Side-chain swaps in a minibinder against PmrI

The target is PmrI, a polymyxin resistance protein from Gammaproteobacteria, and the sequence used may be one domain of it. The site spans an exposed strand, the helix beside it and nearby loops.

Target sequence: MFRIINKKDRSFYTKSLVLHASDLPEGRGWSPHIWQIVEGFNEITLTLLEAEDKVDSGDIWKKIRLKIPNHALWDEINHNLFRKEIELIDFAVRNFDSIVPTPQNTDIEPTYYPKRTPLDSKLDISKSIESQFNKIRVCDPNRFPAYLEIHGKKFKLTLEKVGDE

Starting binder sequence: MDERRRRAELEFRRPDGKLVYRVRAYYEGDQIVIILDIGSGASEDFDDLRDELEEMFSDLRDNFDDDFDFR

Structure prediction before any mutation:
């Protein structure tokens, strides 16, 4: 079998790619893995796509799945996400010259996640911790903490797992 | 909130200066945004770049892990 490679057009060019933690075209917008975990997802899709001016609408290079344990905290979630992002970056470099990107499925109506603000991390003190667990566990206590207001004061909430280590 | 965003950048170029890849990462609110730039011909350096890429990704991961584990 012969593969014909056109070597005459060797002008240099670059492509910009982004990694997006949703099953595009669903979940365009901001912080998709966080919104999905808050909504109760325990498995999310991580999509490698071309950067475009139109938000999260570029052609798809690859999708992979990421399972999120229901007890995982923000730092564990980010660690697992980062490992999968490395897998996709490695894929992109290895396959750059042979990839045939796929347009996003136009039969699926896009959905959008809004930009998160500190208010999205505010707990309702009248509700149980269990009912708000997903909301709490996704919050980075140093940069975007979960918090509550009680007796006229604001308090940050930080979770730590208890164990022999 | 919008103070200096924590940023990381890793870049690899050929001896002639042409880009092989660049990974930029930064916080945007409660998420980490990653942008990857790749130059044409990058796959032709596959075997040599694989080990270097994994080393760079390990270093990038350690920086984020250190920041996230401030408790």
């Amino acid at each position: 079998m012969f593969r014909i490679i056109n070597k005459k057009d060797r002008s240099f060019y670059t492509k910009s790619l982004v990694l997006h933690a949703s099953d595009l075209p669903e979940g365009r917008g901001w912080s998709p893995h966080i919104w999905q975990i808050v909504e109760g997802f325990n498995e999310i899709t991580l999509t490698l796509l071309e950067a475009e001016d139109k938000v999260d609408s570029g052609d798809i290079w690859k999708k992979i799945r990421l399972k999120i344990p229901n007890h995982a905290l923000w730092d564990e979630i980010n660690h697992n996400l980062f490992r999968k992002e490395i897998e996709l970056i490695d894929f992109a470099v290895r396959n750059f010259d042979s990839i045939v990107p796929t347009p996003q499925n136009t039969d699926i109506e896009p959905t959008y996640y809004p930009k998160r603000t500190p208010l999205d991390s505010k707990l309702d003190i009248s509700k149980s911790i269990e009912s708000q667990f997903n909301k709490i566990r996704v919050c980075d206590p140093n940069r975007f903490p979960a918090y509550l207001e009680i007796h006229g004061k604001k308090f940050k909430l930080t979770l730590e797992k208890v164990g022999d280590e | 909130m919008d103070e200096r965003r924590r940023r990381a950048e890793l870049e690899f170029r050929r001896p002639d200066g042409k880009l092989v890849y660049r990974v930029r990462a930064y916080y945007e609110g409660d998420q980490i945004v990653i942008i990857l730039d790749i130059g044409s011909g990058a796959s032709e350096d596959f075997d040599d770049l694989r080990d270097e890429l994994e080393e760079m990704f390990s270093d990038l991961r350690d920086n984020f892990d250190d920041d996230f584990d401030f408790r």

All structures and outcomes here come from a computational model and remain unverified by measurement. Each round is compared with the parent, the best design so far. Residues belong to the binder unless marked as the target's.

With S43D and R50D, predicted binding is worse than the parent's. Loop residue S43 touches target R94 and hydrogen bonds to target D97, whereas D43 only grazes target I5 in a shifted pose. In the helix, position 50 trades a like-charge neighbour, target R94, for another, target D90. Added acid probably suits this partly acidic surface poorly.

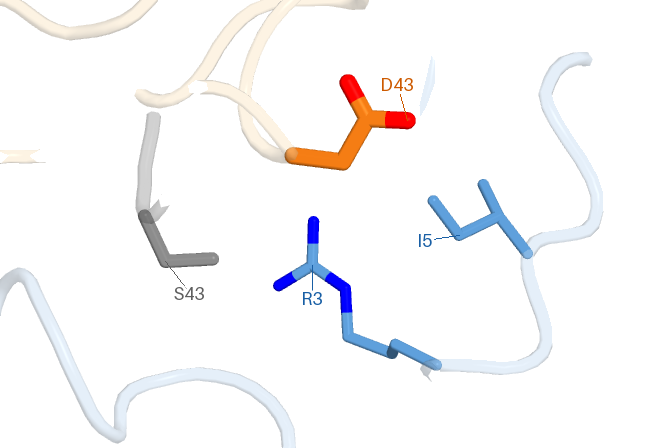
S43D near target R3 and I5, with the old binder overlaid on the new pose, the old side chain gray, the new one orange and target residues blue. Here and below, any dashes link polar atoms that lie close in one sampled model; some don't hold up in repeat predictions, and the text doesn't count them.

The complex bearing V23W and E28W is likely far looser than the parent's. In the parent's second strand, V23 rests on target I89 and E28 brushes target W30. The variant has no reliable pose, so contacts cannot explain the loss, though two tryptophans may simply be too bulky.

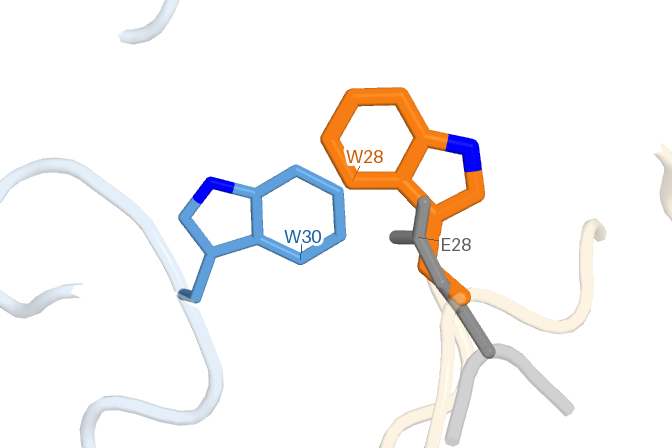
E28W with target W30.

L36Y and R61G seem to leave predicted affinity intact. In the third strand, Y36 keeps the leucine's backbone bond to target L17 and its packing against target L17 and I89, adding a hydrogen bond to target E85. G61 gives up the helix's contact with target F82 at that position, so gains and losses may cancel.

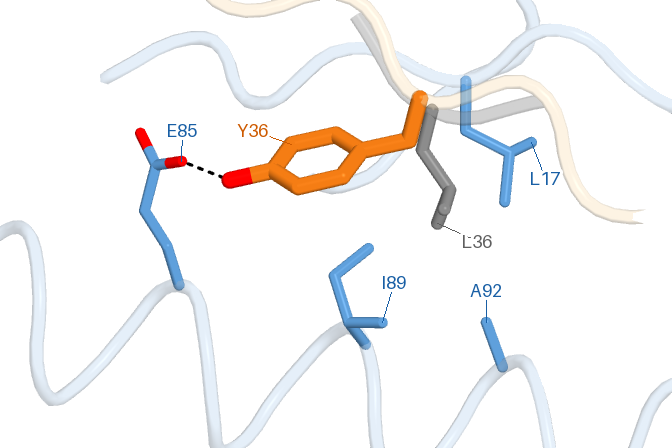
L36Y with target L17, E85, I89 and A92.

The predicted outcome for F12K and I38V is a gain over the parent. Position 12, in the first strand, has no lasting target contact either way. V38, in the third, keeps the backbone bond to target K15 and packing on target V93 and F96 but leaves target A92, while F70 gains packing and a backbone bond at target K154. Neither swap can be credited alone, and this design becomes the parent.

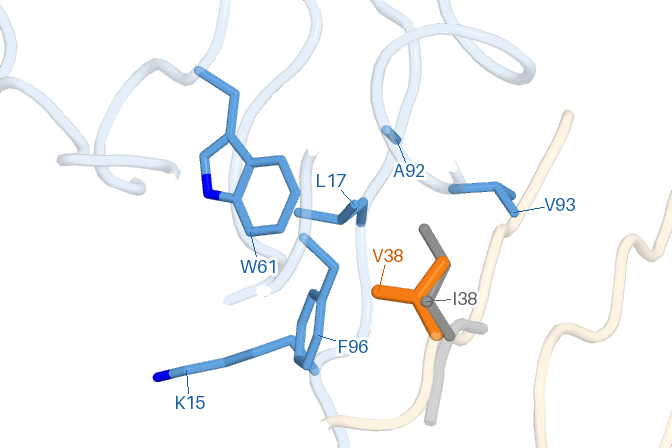
I38V with target K15, L17, A92, V93 and F96.

After F64M and F68R, modelled binding is on par with the parent's. In the terminal loop, M64 keeps target R143 but loses target N142. R68 abandons the phenylalanine's packing against target P118, R143, F144 and P145, suggesting that this extensive contact contributes little.

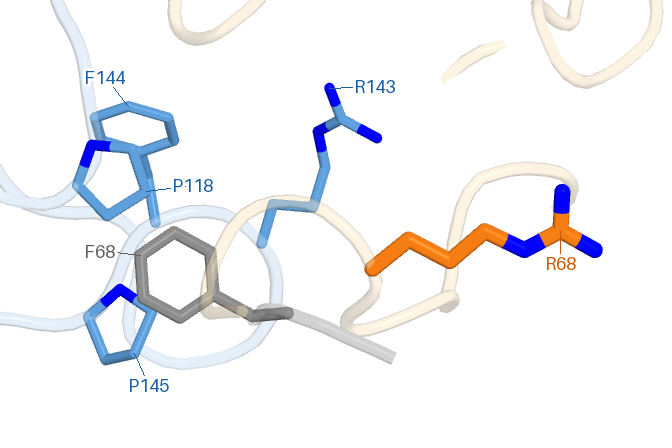
F68R with target P118, R143, F144 and P145.

With L53Y and F57D, the complex is likely looser than the parent's. Helix residues L53 and F57 together cover target F82, I86 and I89. Y53 leaves target I89, reaches target F82 and R83 and hydrogen bonds to target H79, while D57 retains only target F82. The salt bridge from R50 to target D90 also disappears. Polar groups probably fit this hydrophobic patch poorly.

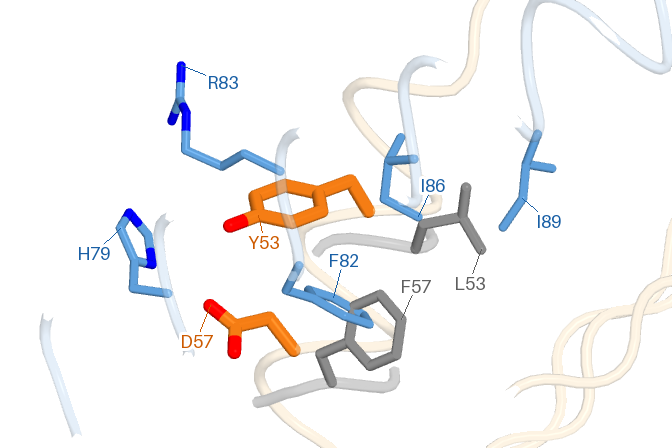
L53Y and F57D with target H79, F82, R83, I86 and I89.

D30N and I34Y seem to diminish predicted affinity. Loop residue N30 still hydrogen bonds to target S31 but loses the aspartate's salt bridge to target R116. In the third strand, Y34 keeps target L19 and E85, adding a hydrogen bond to the latter and packing on target F82. The missing charge is a plausible cause, though not an isolated one.

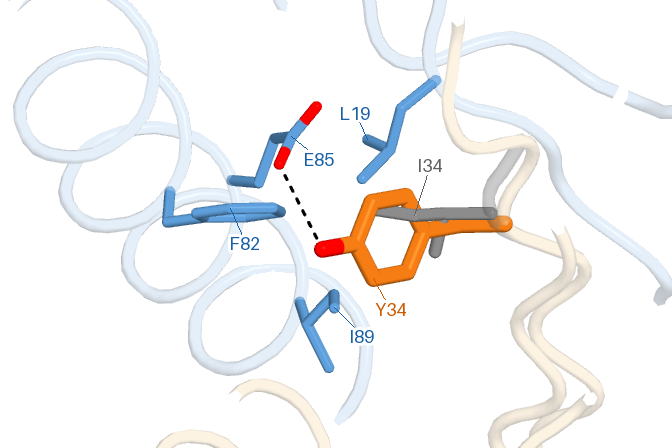
I34Y with target L19, F82, E85 and I89.

Against the parent, G29N and F46L are a predicted wash. Both lie in loops. G29 only skims the target, whereas N29 touches target K115 and F144 and bonds to the backbone of target R116. L46 keeps the phenylalanine's contacts with target V93 and R94 and adds a backbone bond to the latter, without evident benefit.

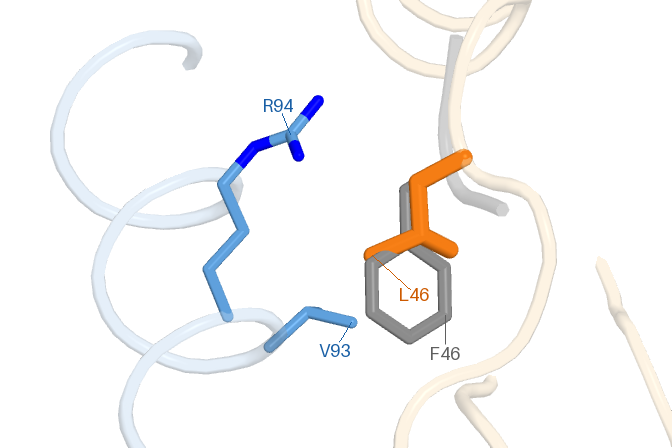
F46L with target V93 and R94.

Predicted binding after L36F and L53N is far worse than the parent's. The pose shifts, and the backbone bond of position 36 moves from target L17 to target K15. N53 hardly reaches target I86, where leucine packs against target I86 and I89. Since an aromatic ring at 36 is tolerated in the L36Y design, losing the leucine at 53 is the likelier cause.

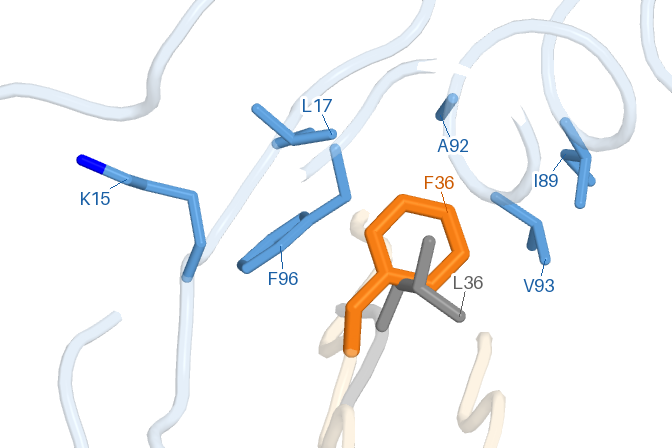
L36F with target K15, L17, I89, A92, V93 and F96, the old binder overlaid on the new pose.

The complex carrying K18R and F46A is likely tighter than the parent's. Loop residue R18 lies against target F12, as the lysine does. A46 largely withdraws from target V93 and R94, and L49 gains contact with target I89. Less bulk may let the binder's helix settle, but the swaps are not separated. This design becomes the parent.

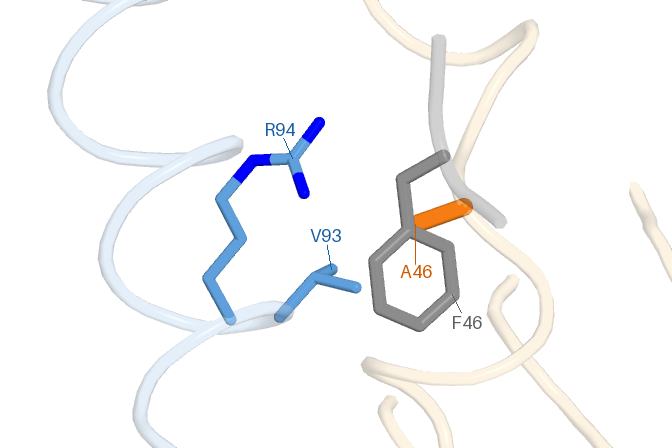
F46A with target V93 and R94.

S40P and F64M appear to leave modelled affinity unchanged. Loop residue P40 loses the serine's hydrogen bonds to the backbone of target Y13, but keeps packing on target Y13 and F96 and adds target S11 and F12, which may compensate. M64 touches target W74, whereas this parent's F64 has no stable contact.

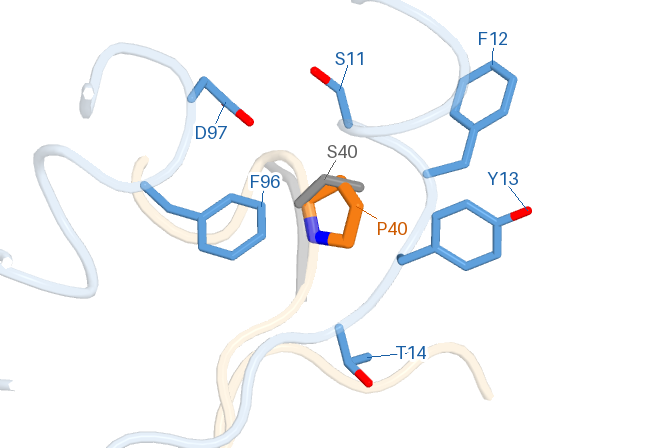
S40P with target S11, F12, Y13, F96 and D97.

For G39S and G41I, the predicted outcome is a large loss against the parent. At the end of the third strand, S39 packs on target F12, which glycine only grazes. I41 loses the glycine's backbone bond to target D97, and the pose shifts. The loop may need a backbone shape that glycine adopts easily and branched isoleucine does not.

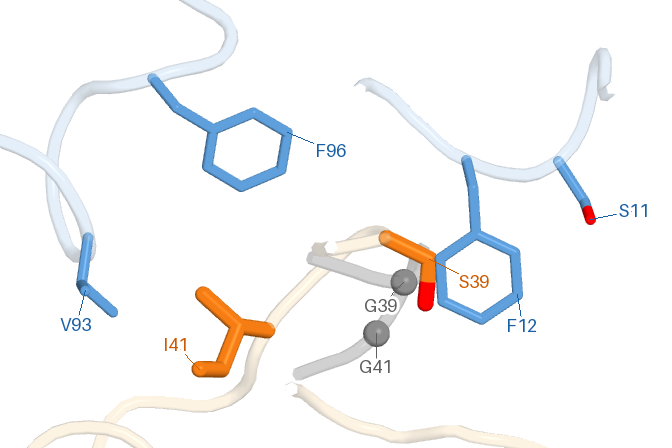
G39S and G41I with target S11, F12, V93 and F96, the old binder overlaid on the new pose.

With G39S and F64M, computed binding matches the parent's. S39 turns the glycine's glancing contacts into packing on target F12 and T14 and a hydrogen bond to the latter, while M64 reaches target R143. Serine is tolerated here, which points to G41I as the cause of the preceding loss.

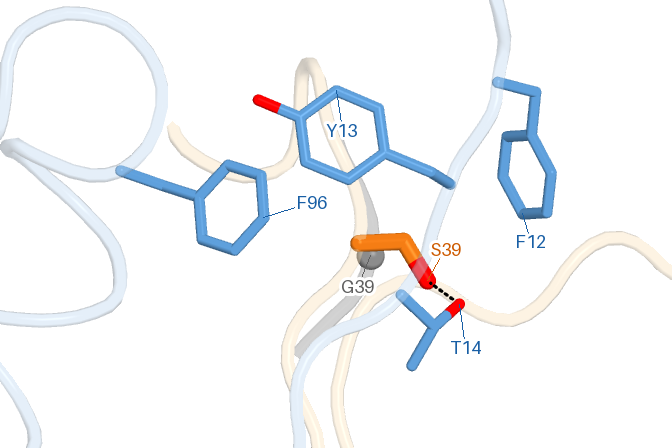
G39S with target F12, Y13, T14 and F96.

The complex with V33L and G39S is likely no different in strength from the parent's. Position 33, in the third strand, makes no persistent target contact with either side chain. S39 again touches target F12 and bonds to target T14, with no net benefit.

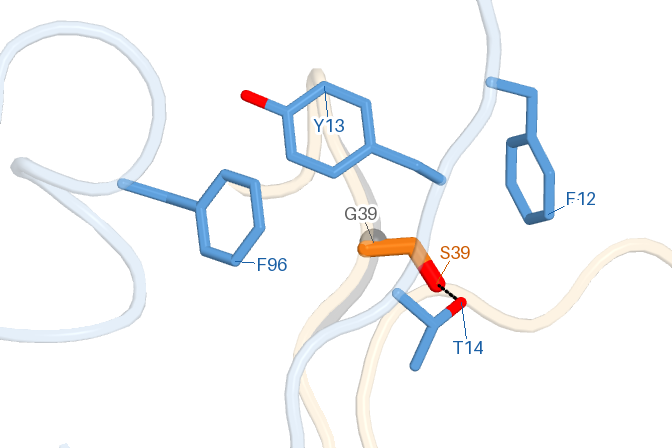
G39S with target F12, Y13, T14 and F96.

Y27L and F64M seem to preserve predicted affinity. In the second strand, L27 packs against target R143 as the tyrosine does, and M64 joins it there. The aromatic ring at 27 appears dispensable.

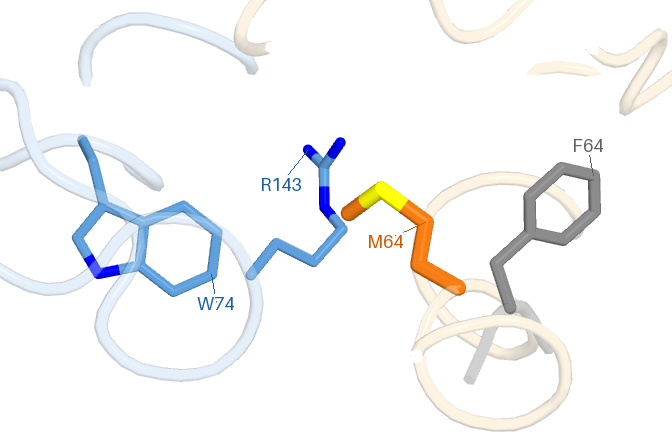
F64M with target W74 and R143.

Relative to the parent, S43G and F64M are a wash in the model. G43 exchanges the serine's contact with target R94 for a backbone bond to target V93, and M64 just brushes target N142 and R143. The earlier loss with S43D and R50D therefore probably reflects something other than the missing hydroxyl.

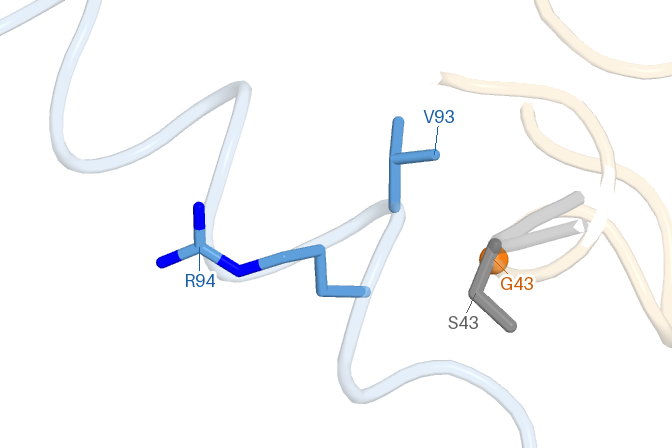
S43G with target V93 and R94.

Predicted binding after L19F and Y27E is level with the parent's. Loop residue F19 packs on target F12 and T14, which leucine scarcely reaches, and E27 adds a salt bridge to target R143. However, R6 now approaches that same positive residue and F70 leaves target P145 and Y147, possibly offsetting the gains.

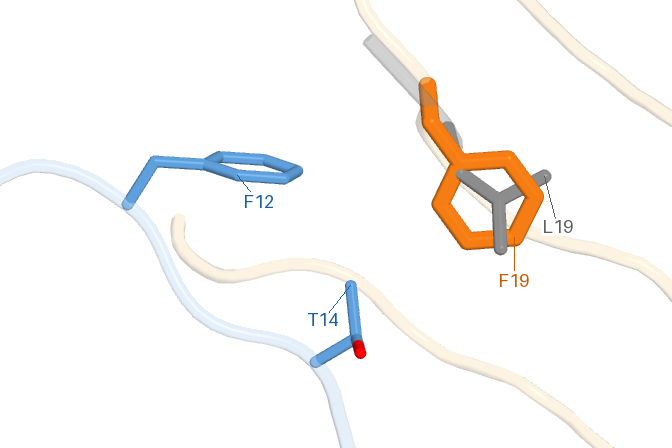
L19F with target F12 and T14.

With R18L and F68V, the complex is likely as tight as the parent's. L18 keeps the contact with target F12, so a positive charge seems unnecessary there. V68 retains only target R143 of the phenylalanine's partners, again suggesting a dispensable ring.

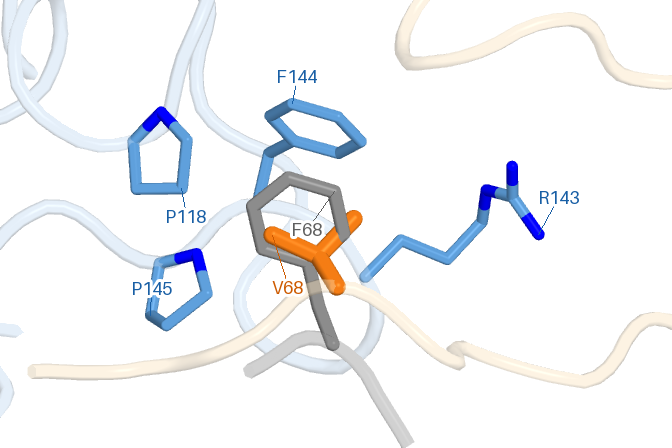
F68V with target P118, R143, F144 and P145.

The best design carries F12K, K18R, I38V and F46A. It is predicted to bind better than the start, and its modelled interface is confident.

Final binder sequence: MDERRRRAELEKRRPDGRLVYRVRAYYEGDQIVIILDVGSGASEDADDLRDELEEMFSDLRDNFDDDFDFR

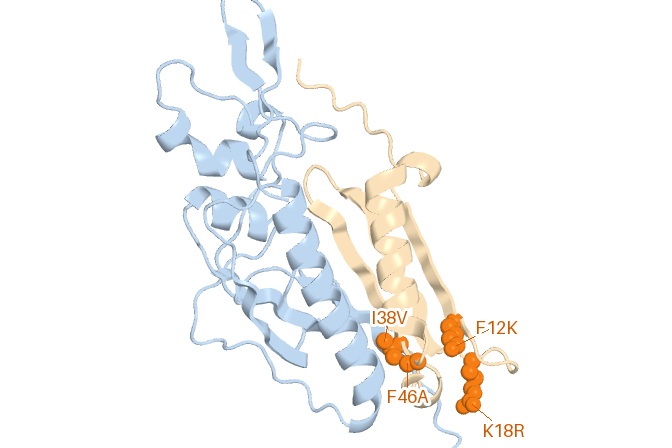
The final complex, with the target pale blue, the binder pale orange and side chains that differ from the start as orange spheres.

The predictions favor a binder that pairs its third strand with the target's exposed strand, through backbone bonds from positions 36 and 38 to target L17 and K15, and covers the neighbouring target helix with hydrophobic side chains. V23, L36, V38, L49, L53 and F57 supply that cover over target F82, I86, I89, V93 and F96. At the edges, they favor an acid at 30 opposite target R116, arginine at 50 opposite target D90, glycine at 41 and a small residue at 46. Most of these preferences are inferred from paired swaps.

Positions 18, 27, 64 and 68 tolerate varied side chains, and extra peripheral contacts seldom improve predicted binding. The changes to avoid are polar residues at 53 and 57, acids at 43 and 50 together, tryptophans at 23 and 28 together, asparagine at 30 with tyrosine at 34, and a bulky branched residue at 41.